# Nanobody recognition of a Verrucomicrobiaceae lipoprotein

A leucine on a helix stood at the centre of this site on a Verrucomicrobiaceae lipoprotein, surrounded by side chains from a nanobody's loops and framework. Nothing was tested at the bench: all structures and changes in binding were computed.

Target sequence: MKSLPLLALASLLLCSCSGTHSTIRDGYAYQMTEDQAGTLVDTVIRSNIVNDRMLPGSKLVASGYDRAMTDTQTYTATAVAVPRLNAYGFEVQHEGTMFNGPTKAKHIFATLNERAALVGPRVSVK

Starting nanobody: QVKLEESGGGLVQAGRSLRLSCAASEHLFRLGYMGWFRQAPGKERESVAVIEVKSGSTSYADSVKGRFTISRDNAKKTLYLQMNSLKPEDTAVYYCAALTKDFTESVSWGQGTQVTVSS

Here is the predicted structure of the unmutated complex.
Amino acid sequence: MKSLPLLALASLLLCSCSGTHSTIRDGYAYQMTEDQAGTLVDTVIRSNIVNDRMLPGSKLVASGYDRAMTDTQTYTATAVAVPRLNAYGFEVQHEGTMFNGPTKAKHIFATLNERAALVGPRVSVK
Amino acid sequence: QVKLEESGGGLVQAGRSLRLSCAASEHLFRLGYMGWFRQAPGKERESVAVIEVKSGSTSYADSVKGRFTISRDNAKKTLYLQMNSLKPEDTAVYYCAALTKDFTESVSWGQGTQVTVSS
Repeated sequence: MKSLPLLALASLLLCSCSGTHSTIRDGYAYQMTEDQAGTLVDTVIRSNIVNDRMLPGSKLVASGYDRAMTDTQTYTATAVAVPRLNAYGFEVQHEGTMFNGPTKAKHIFATLNERAALVGPRVSVK
Repeated sequence: QVKLEESGGGLVQAGRSLRLSCAASEHLFRLGYMGWFRQAPGKERESVAVIEVKSGSTSYADSVKGRFTISRDNAKKTLYLQMNSLKPEDTAVYYCAALTKDFTESVSWGQGTQVTVSS
């Protein structure tokens, strides 16, 4: 009986509401160019923040934020190169309060992967 | 928002061929990426074949390489999937999908067409 993934998910879901960071990634990457990967992270972050609140980033890293009252939620999407496979995997980081931040980070991650699957084939990173 | 409609599915004997069509509501040159995906019962939807519309560059899942061919006809606003040497494991609902070249819109999906391969 394999209960480890369920326990890990339960621990993450019950983890702190005190405003920490979280990271979402998986073991897949998609064959594409650096320009495609960079455009993808930039456009997905832009479409998921209010009023185009982009932060300075790099070619493969896009960040943006939402603000409500005294709280700031920061979302960062990174295209992680896998040069041997000519591919990029994605990582989404969230910093801020726990309310709807982790859920939005999951949405950003899902959106990245859905779009990447049309750009190039999915490969396993191992 | 582009509309996509698949057709050409059905019941076919193993070893035979089938061609799927996907009619788009807009000129394909505005759609940067198009592809075919499939989903068997109880499984994740998986990429089958994708094409970058401008360059014509294609890629295929390993399980279909050499058997399936993606193509398009820009004048007819239509994407095709030629499926040869069909196997029972190719049985799935097949979906057409599109993404604009600037990545500014969400992925557009068709409603799917059933392909059933009998042994």

Numbering runs sequentially along each chain, without an antibody scheme. The leucine, target L118, met binder Y33, F37, V50, A97, L99 and V107. Binder F103 covered a neighbouring patch formed by target Q36, T39, L40, T43 and V119. Each variant was made from the best design so far, called the template.

## V50A/E105D/S106G

V50A/E105D/S106G was predicted to boost binding and became the template. In CDR2, the smaller A50 kept valine's contact with target L118. In CDR3, D105 lost glutamate's faint contact with target R115, while G106 grazed that arginine as serine had. Framework F37 exchanged target A117 for E114. This comparison could not assign the gain to any one mutation.

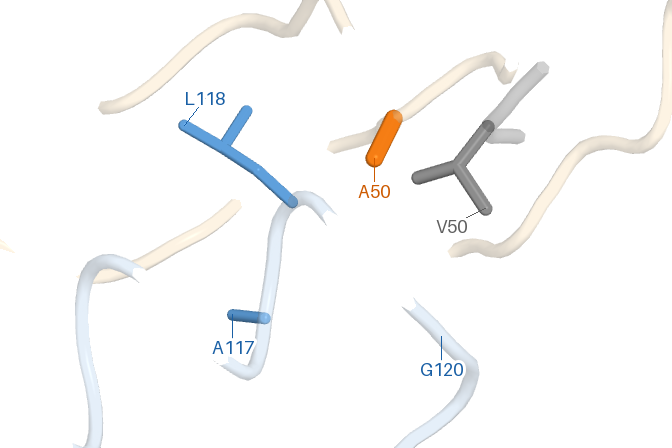
V50A beside target A117, L118 and G120, with the old side chain gray, the new one orange and target residues blue. These views use one predicted model apiece and draw its polar contacts as dashes; the discussion ignores those that don't recur across predictions.

## F103N

With F103N, predicted binding diminished sharply. The CDR3 phenylalanine had rested against target T39, L40, T43 and V119, whereas asparagine made only a backbone hydrogen bond to target R115. Elsewhere, binder L99 left target L118, and a salt bridge from binder R45 to target E114 gave way to one from binder E44 to target R122. The new polar contacts apparently could not replace hydrophobic burial.

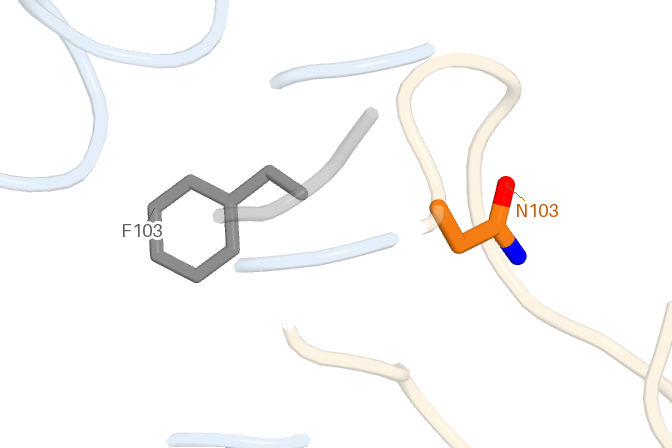
F103N, with the old binder laid onto the new pose and no target residue near enough to draw.

## A50V

The reversion A50V was predicted to diminish binding greatly. Both side chains touched target L118, but with valine, binder F37 moved back from target E114 to A117 and the R45 salt bridge was lost. Alanine therefore mattered in this template, perhaps because its small size let the framework settle against the helix.

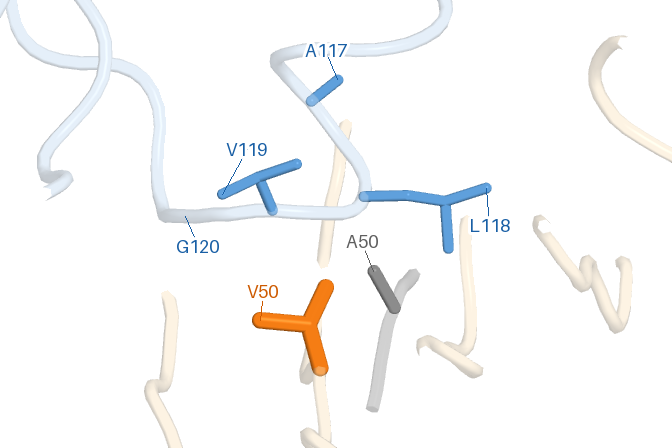
A50V beside target A117, L118, V119 and G120.

## D102S

D102S strongly diminished predicted binding. The CDR3 aspartate had only brushed target T39 and T43, yet the serine variant could not be placed reliably on the target. Such light contacts did not explain the loss.

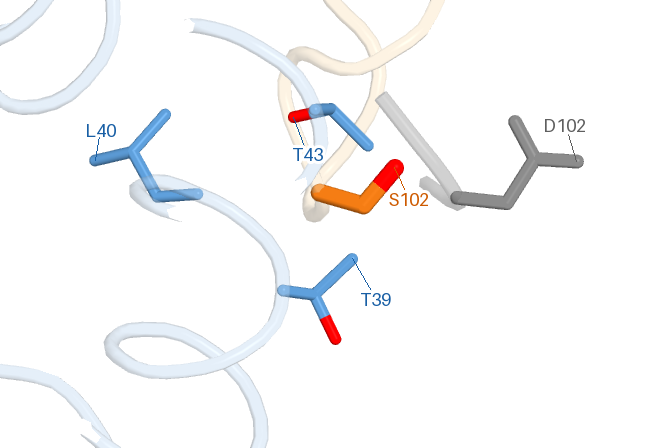
D102S laid onto the template's pose, near target T39, L40 and T43.

## A50V/F103D/G106S

For A50V/F103D/G106S, binding was predicted to diminish steeply. No dependable complex emerged. The mutations restored valine beside target L118 and serine near target R115, and put a charge where the ring had met target L40 and V119. A50V had already been costly alone, so the share of the others was unclear.

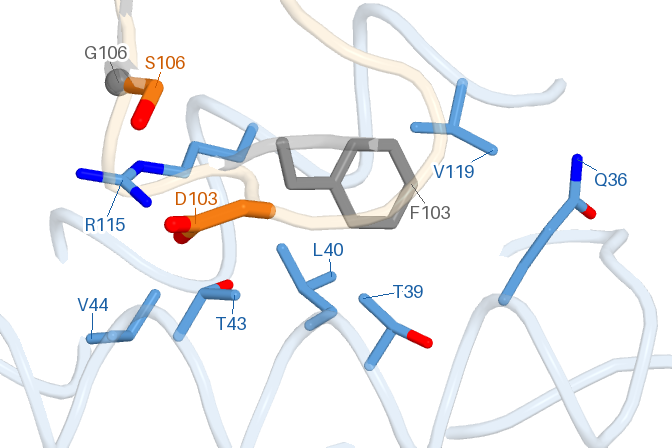
F103D and G106S laid onto the template's pose, with target residues including L40, T43, R115 and V119.

## L99G/D102H/F103L

The CDR3 combination L99G/D102H/F103L was predicted to diminish binding severely. Glycine removed a side chain that had lain against target R115 and L118, histidine replaced the aspartate near target T39 and T43, and leucine replaced the ring over target L40. With the new pose uncertain, these effects could not be separated.

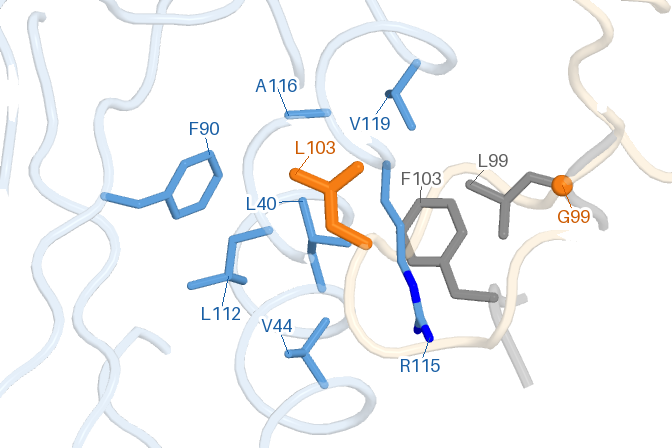
F103L and L99G laid onto the template's pose, with target residues including L40, R115 and V119.

## F103D

On its own, F103D greatly diminished modelled binding. The ring's contacts with target T39, L40, T43 and V119 gave way to an unresolved pose. Stripping water from a carboxylate is costly, so this result, like that for asparagine, suggested that the patch needed a nonpolar partner.

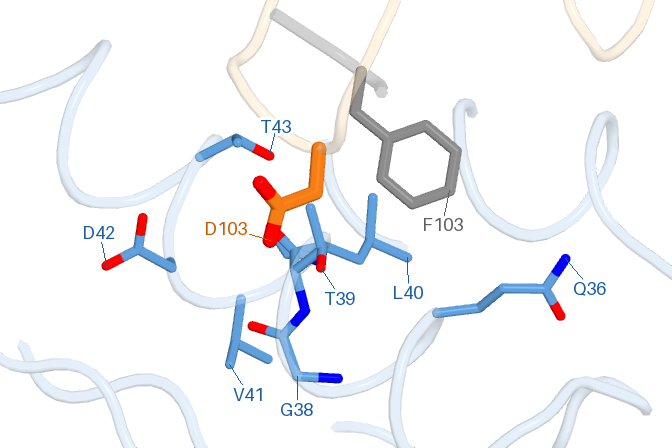
F103D laid onto the template's pose, with target residues including Q36, T39, L40 and T43.

## G106T

G106T was predicted to diminish binding markedly. Threonine grazed target R115 just as glycine had, but binder A97, L99 and V107 all lost contact with target L118. A β-branched residue restricts the backbone, and here it may have bent CDR3 away from the central leucine.

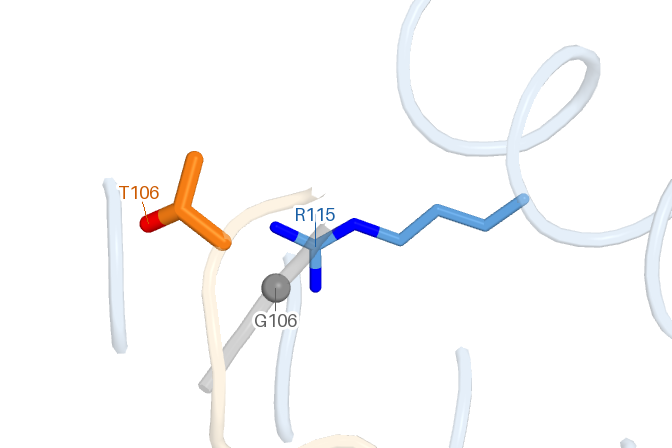
G106T beside target R115.

## A50V/G106F/V107T

Predicted binding diminished heavily with A50V/G106F/V107T, and no reliable pose was found. Besides the unfavourable valine, the variant carried a bulky ring in place of the glycine near target R115, and a hydroxyl where binder V107 had offered hydrocarbon to target L118. Any of these could have contributed.

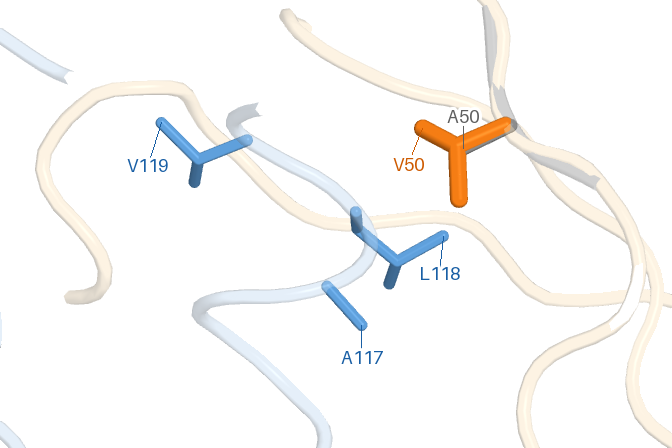
A50V laid onto the template's pose, near target A117, L118 and V119.

## S59P

S59P was predicted to diminish binding by a wide margin. The CDR2 serine had touched target P121, and proline reached both G120 and P121, so the contacts did not account for the result. Proline lacks an amide hydrogen and may have strained the local backbone.

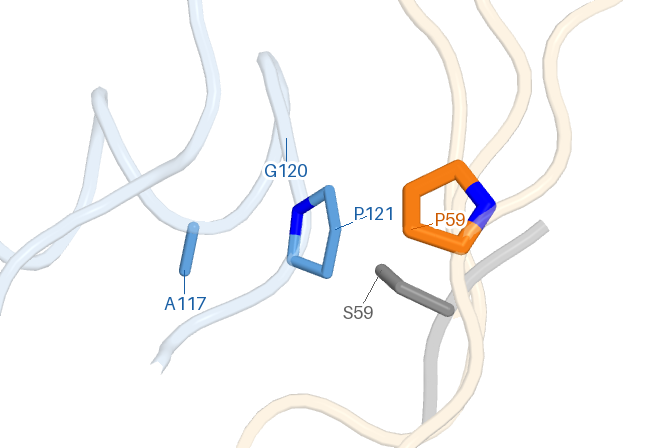
S59P beside target A117, G120 and P121.

## G35K/A50L/D102Q

Together, G35K/A50L/D102Q sharply diminished computed binding and left the pose undefined. Binder G35, in CDR1, had skimmed target L118, and A50 had rested against it, so lysine and leucine plausibly crowded that space. The variant also lacked binder D102, which had already proved sensitive to replacement.

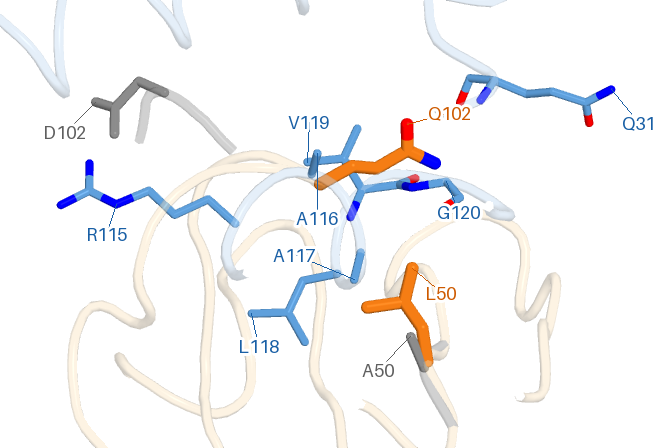
A50L and D102Q laid onto the template's pose, with target residues including R115, L118 and V119.

## G35D/S59A/F103L

G35D/S59A/F103L was predicted to diminish binding greatly, with no trustworthy arrangement of the chains. It introduced a charge near target L118, removed a hydroxyl beside target P121 and shrank the side chain facing target L40. Burying aspartate against leucine was a possible cause, though it was not isolated.

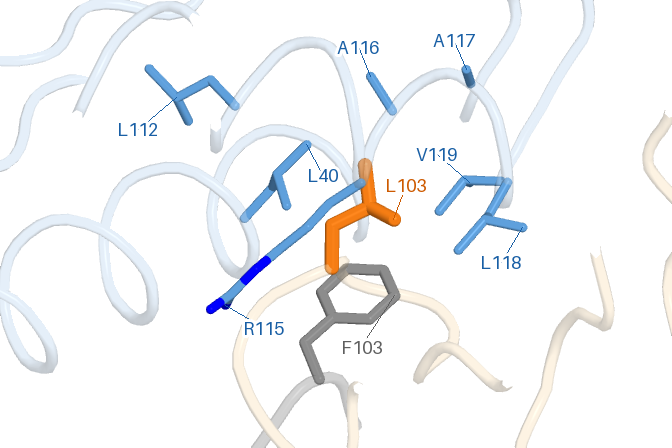
F103L in the triple variant, laid onto the template's pose, with target residues including L40, L118 and V119.

## F103L

On its own, F103L was predicted to boost binding, and it was carried forward. Leucine kept the contacts with target L40 and V119, gave up T39 and T43, and reached Q36. A flexible aliphatic group may have fitted this patch better than a flat ring. The earlier losses in variants containing F103L thus probably arose from the accompanying mutations.

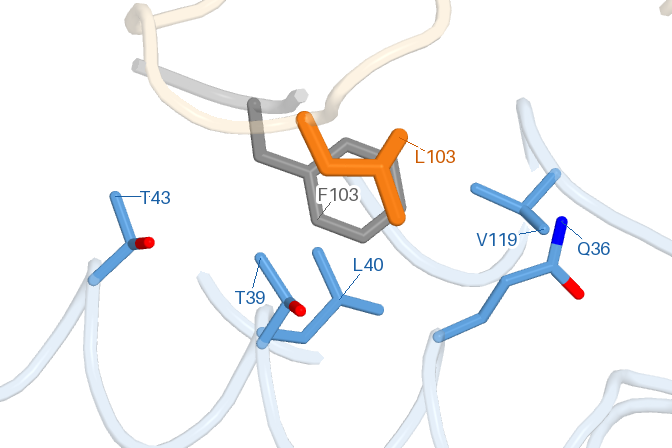
F103L beside target Q36, T39, L40, T43 and V119.

## V107I

V107I boosted predicted binding and entered the template. The CDR3 valine had touched target R115 and L118, and isoleucine held both while extending to E114. Its extra carbon probably improved packing along the helix, where even charged side chains offer nonpolar stems.

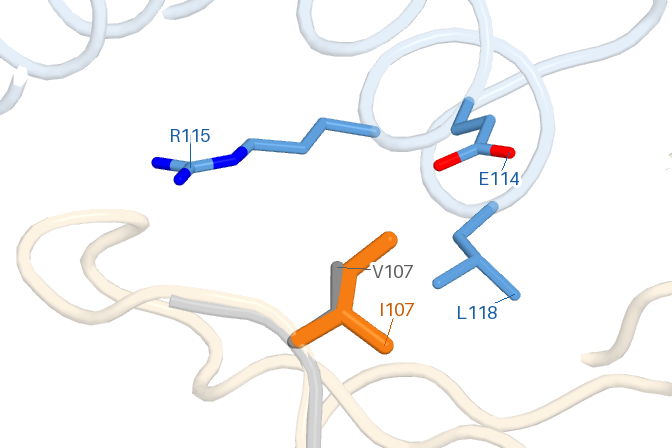
V107I beside target E114, R115 and L118.

## Y33F

With Y33F, binding was predicted to diminish. The CDR1 ring still lay against target L118 and V119, but the hydrogen bond to target Q36 disappeared with the hydroxyl. That bond appeared to be a useful addition to the packing.

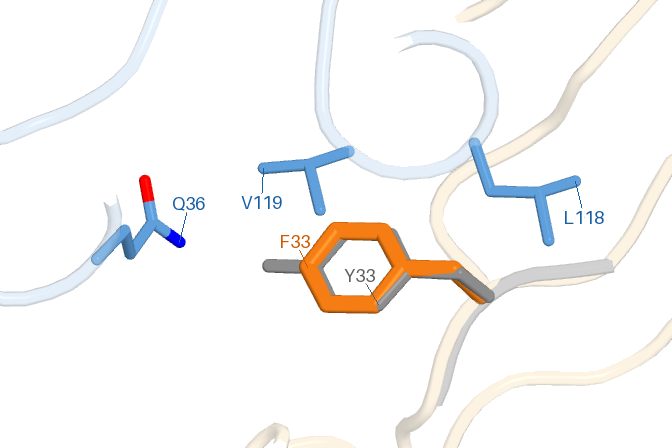
Y33F beside target Q36, L118 and V119.

## Y33V

Y33V was predicted to diminish binding severely, and the nanobody's placement became uncertain. Valine lacked both the hydroxyl that had bonded to target Q36 and the ring that had covered L118 and V119. The milder loss with phenylalanine suggested that the ring mattered in itself.

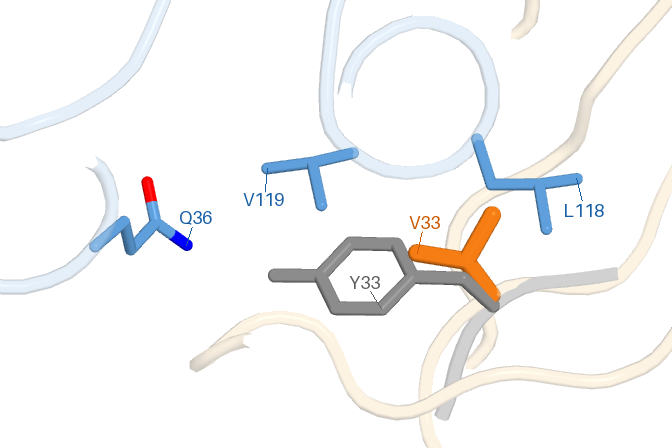
Y33V laid onto the template's pose, near target Q36, L118 and V119.

## D102Y/L103G/G106N

D102Y/L103G/G106N strongly diminished expected binding and gave no credible complex. Glycine removed the side chain meeting target Q36, L40 and V119, while larger residues replaced those skirting target T39 and R115. Lost packing and an altered loop shape were both plausible causes.

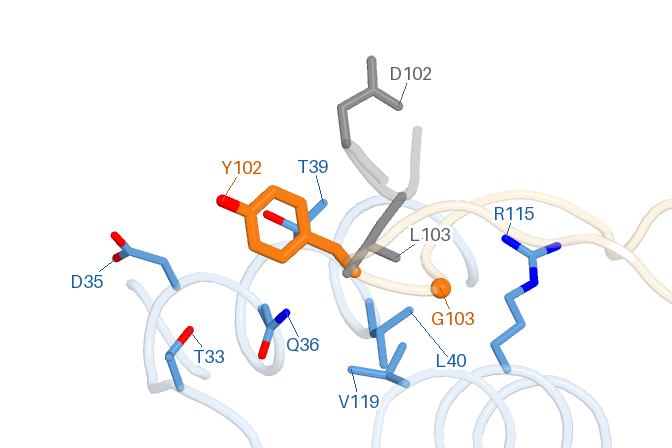
L103G and D102Y laid onto the template's pose, with target residues including Q36, T39, L40 and V119.

## What the target wants from a binder

The best design carried V50A/F103L/E105D/S106G/V107I. Together these mutations were predicted to boost binding greatly over the start, and the interface was modelled with confidence.

Final nanobody: QVKLEESGGGLVQAGRSLRLSCAASEHLFRLGYMGWFRQAPGKERESVAAIEVKSGSTSYADSVKGRFTISRDNAKKTLYLQMNSLKPEDTAVYYCAALTKDLTDGISWGQGTQVTVSS

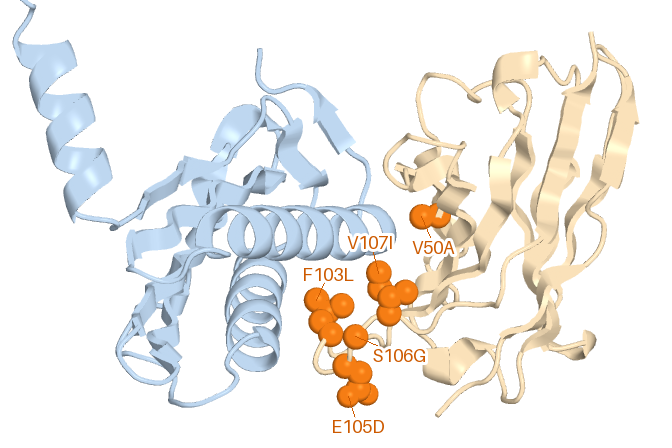
The final complex, with the target pale blue, the binder pale orange and side chains that differ from the start as orange spheres.

The predictions favoured a close nonpolar enclosure for target L118, built from binder Y33, F37, A50, A97, L99 and I107. Within it, they preferred small alanine at 50, isoleucine over valine at 107, and tyrosine at 33 for both its ring and its hydrogen bond to target Q36. Binder position 103 needed a hydrophobic side chain against target L40 and V119, with leucine the best of those tried. At the edges, framework R45 formed a salt bridge with target E114 and W109 lay against the same residue, though neither was varied.

The predictions disfavoured polar or charged residues at binder position 103, threonine in place of G106, proline in place of S59 and serine in place of D102. Charges at binder position 35 also fared poorly, but were tried only in combinations. Overall, they favoured small adjustments to hydrophobic fit while keeping D102 and G106, whose light contacts understated their importance.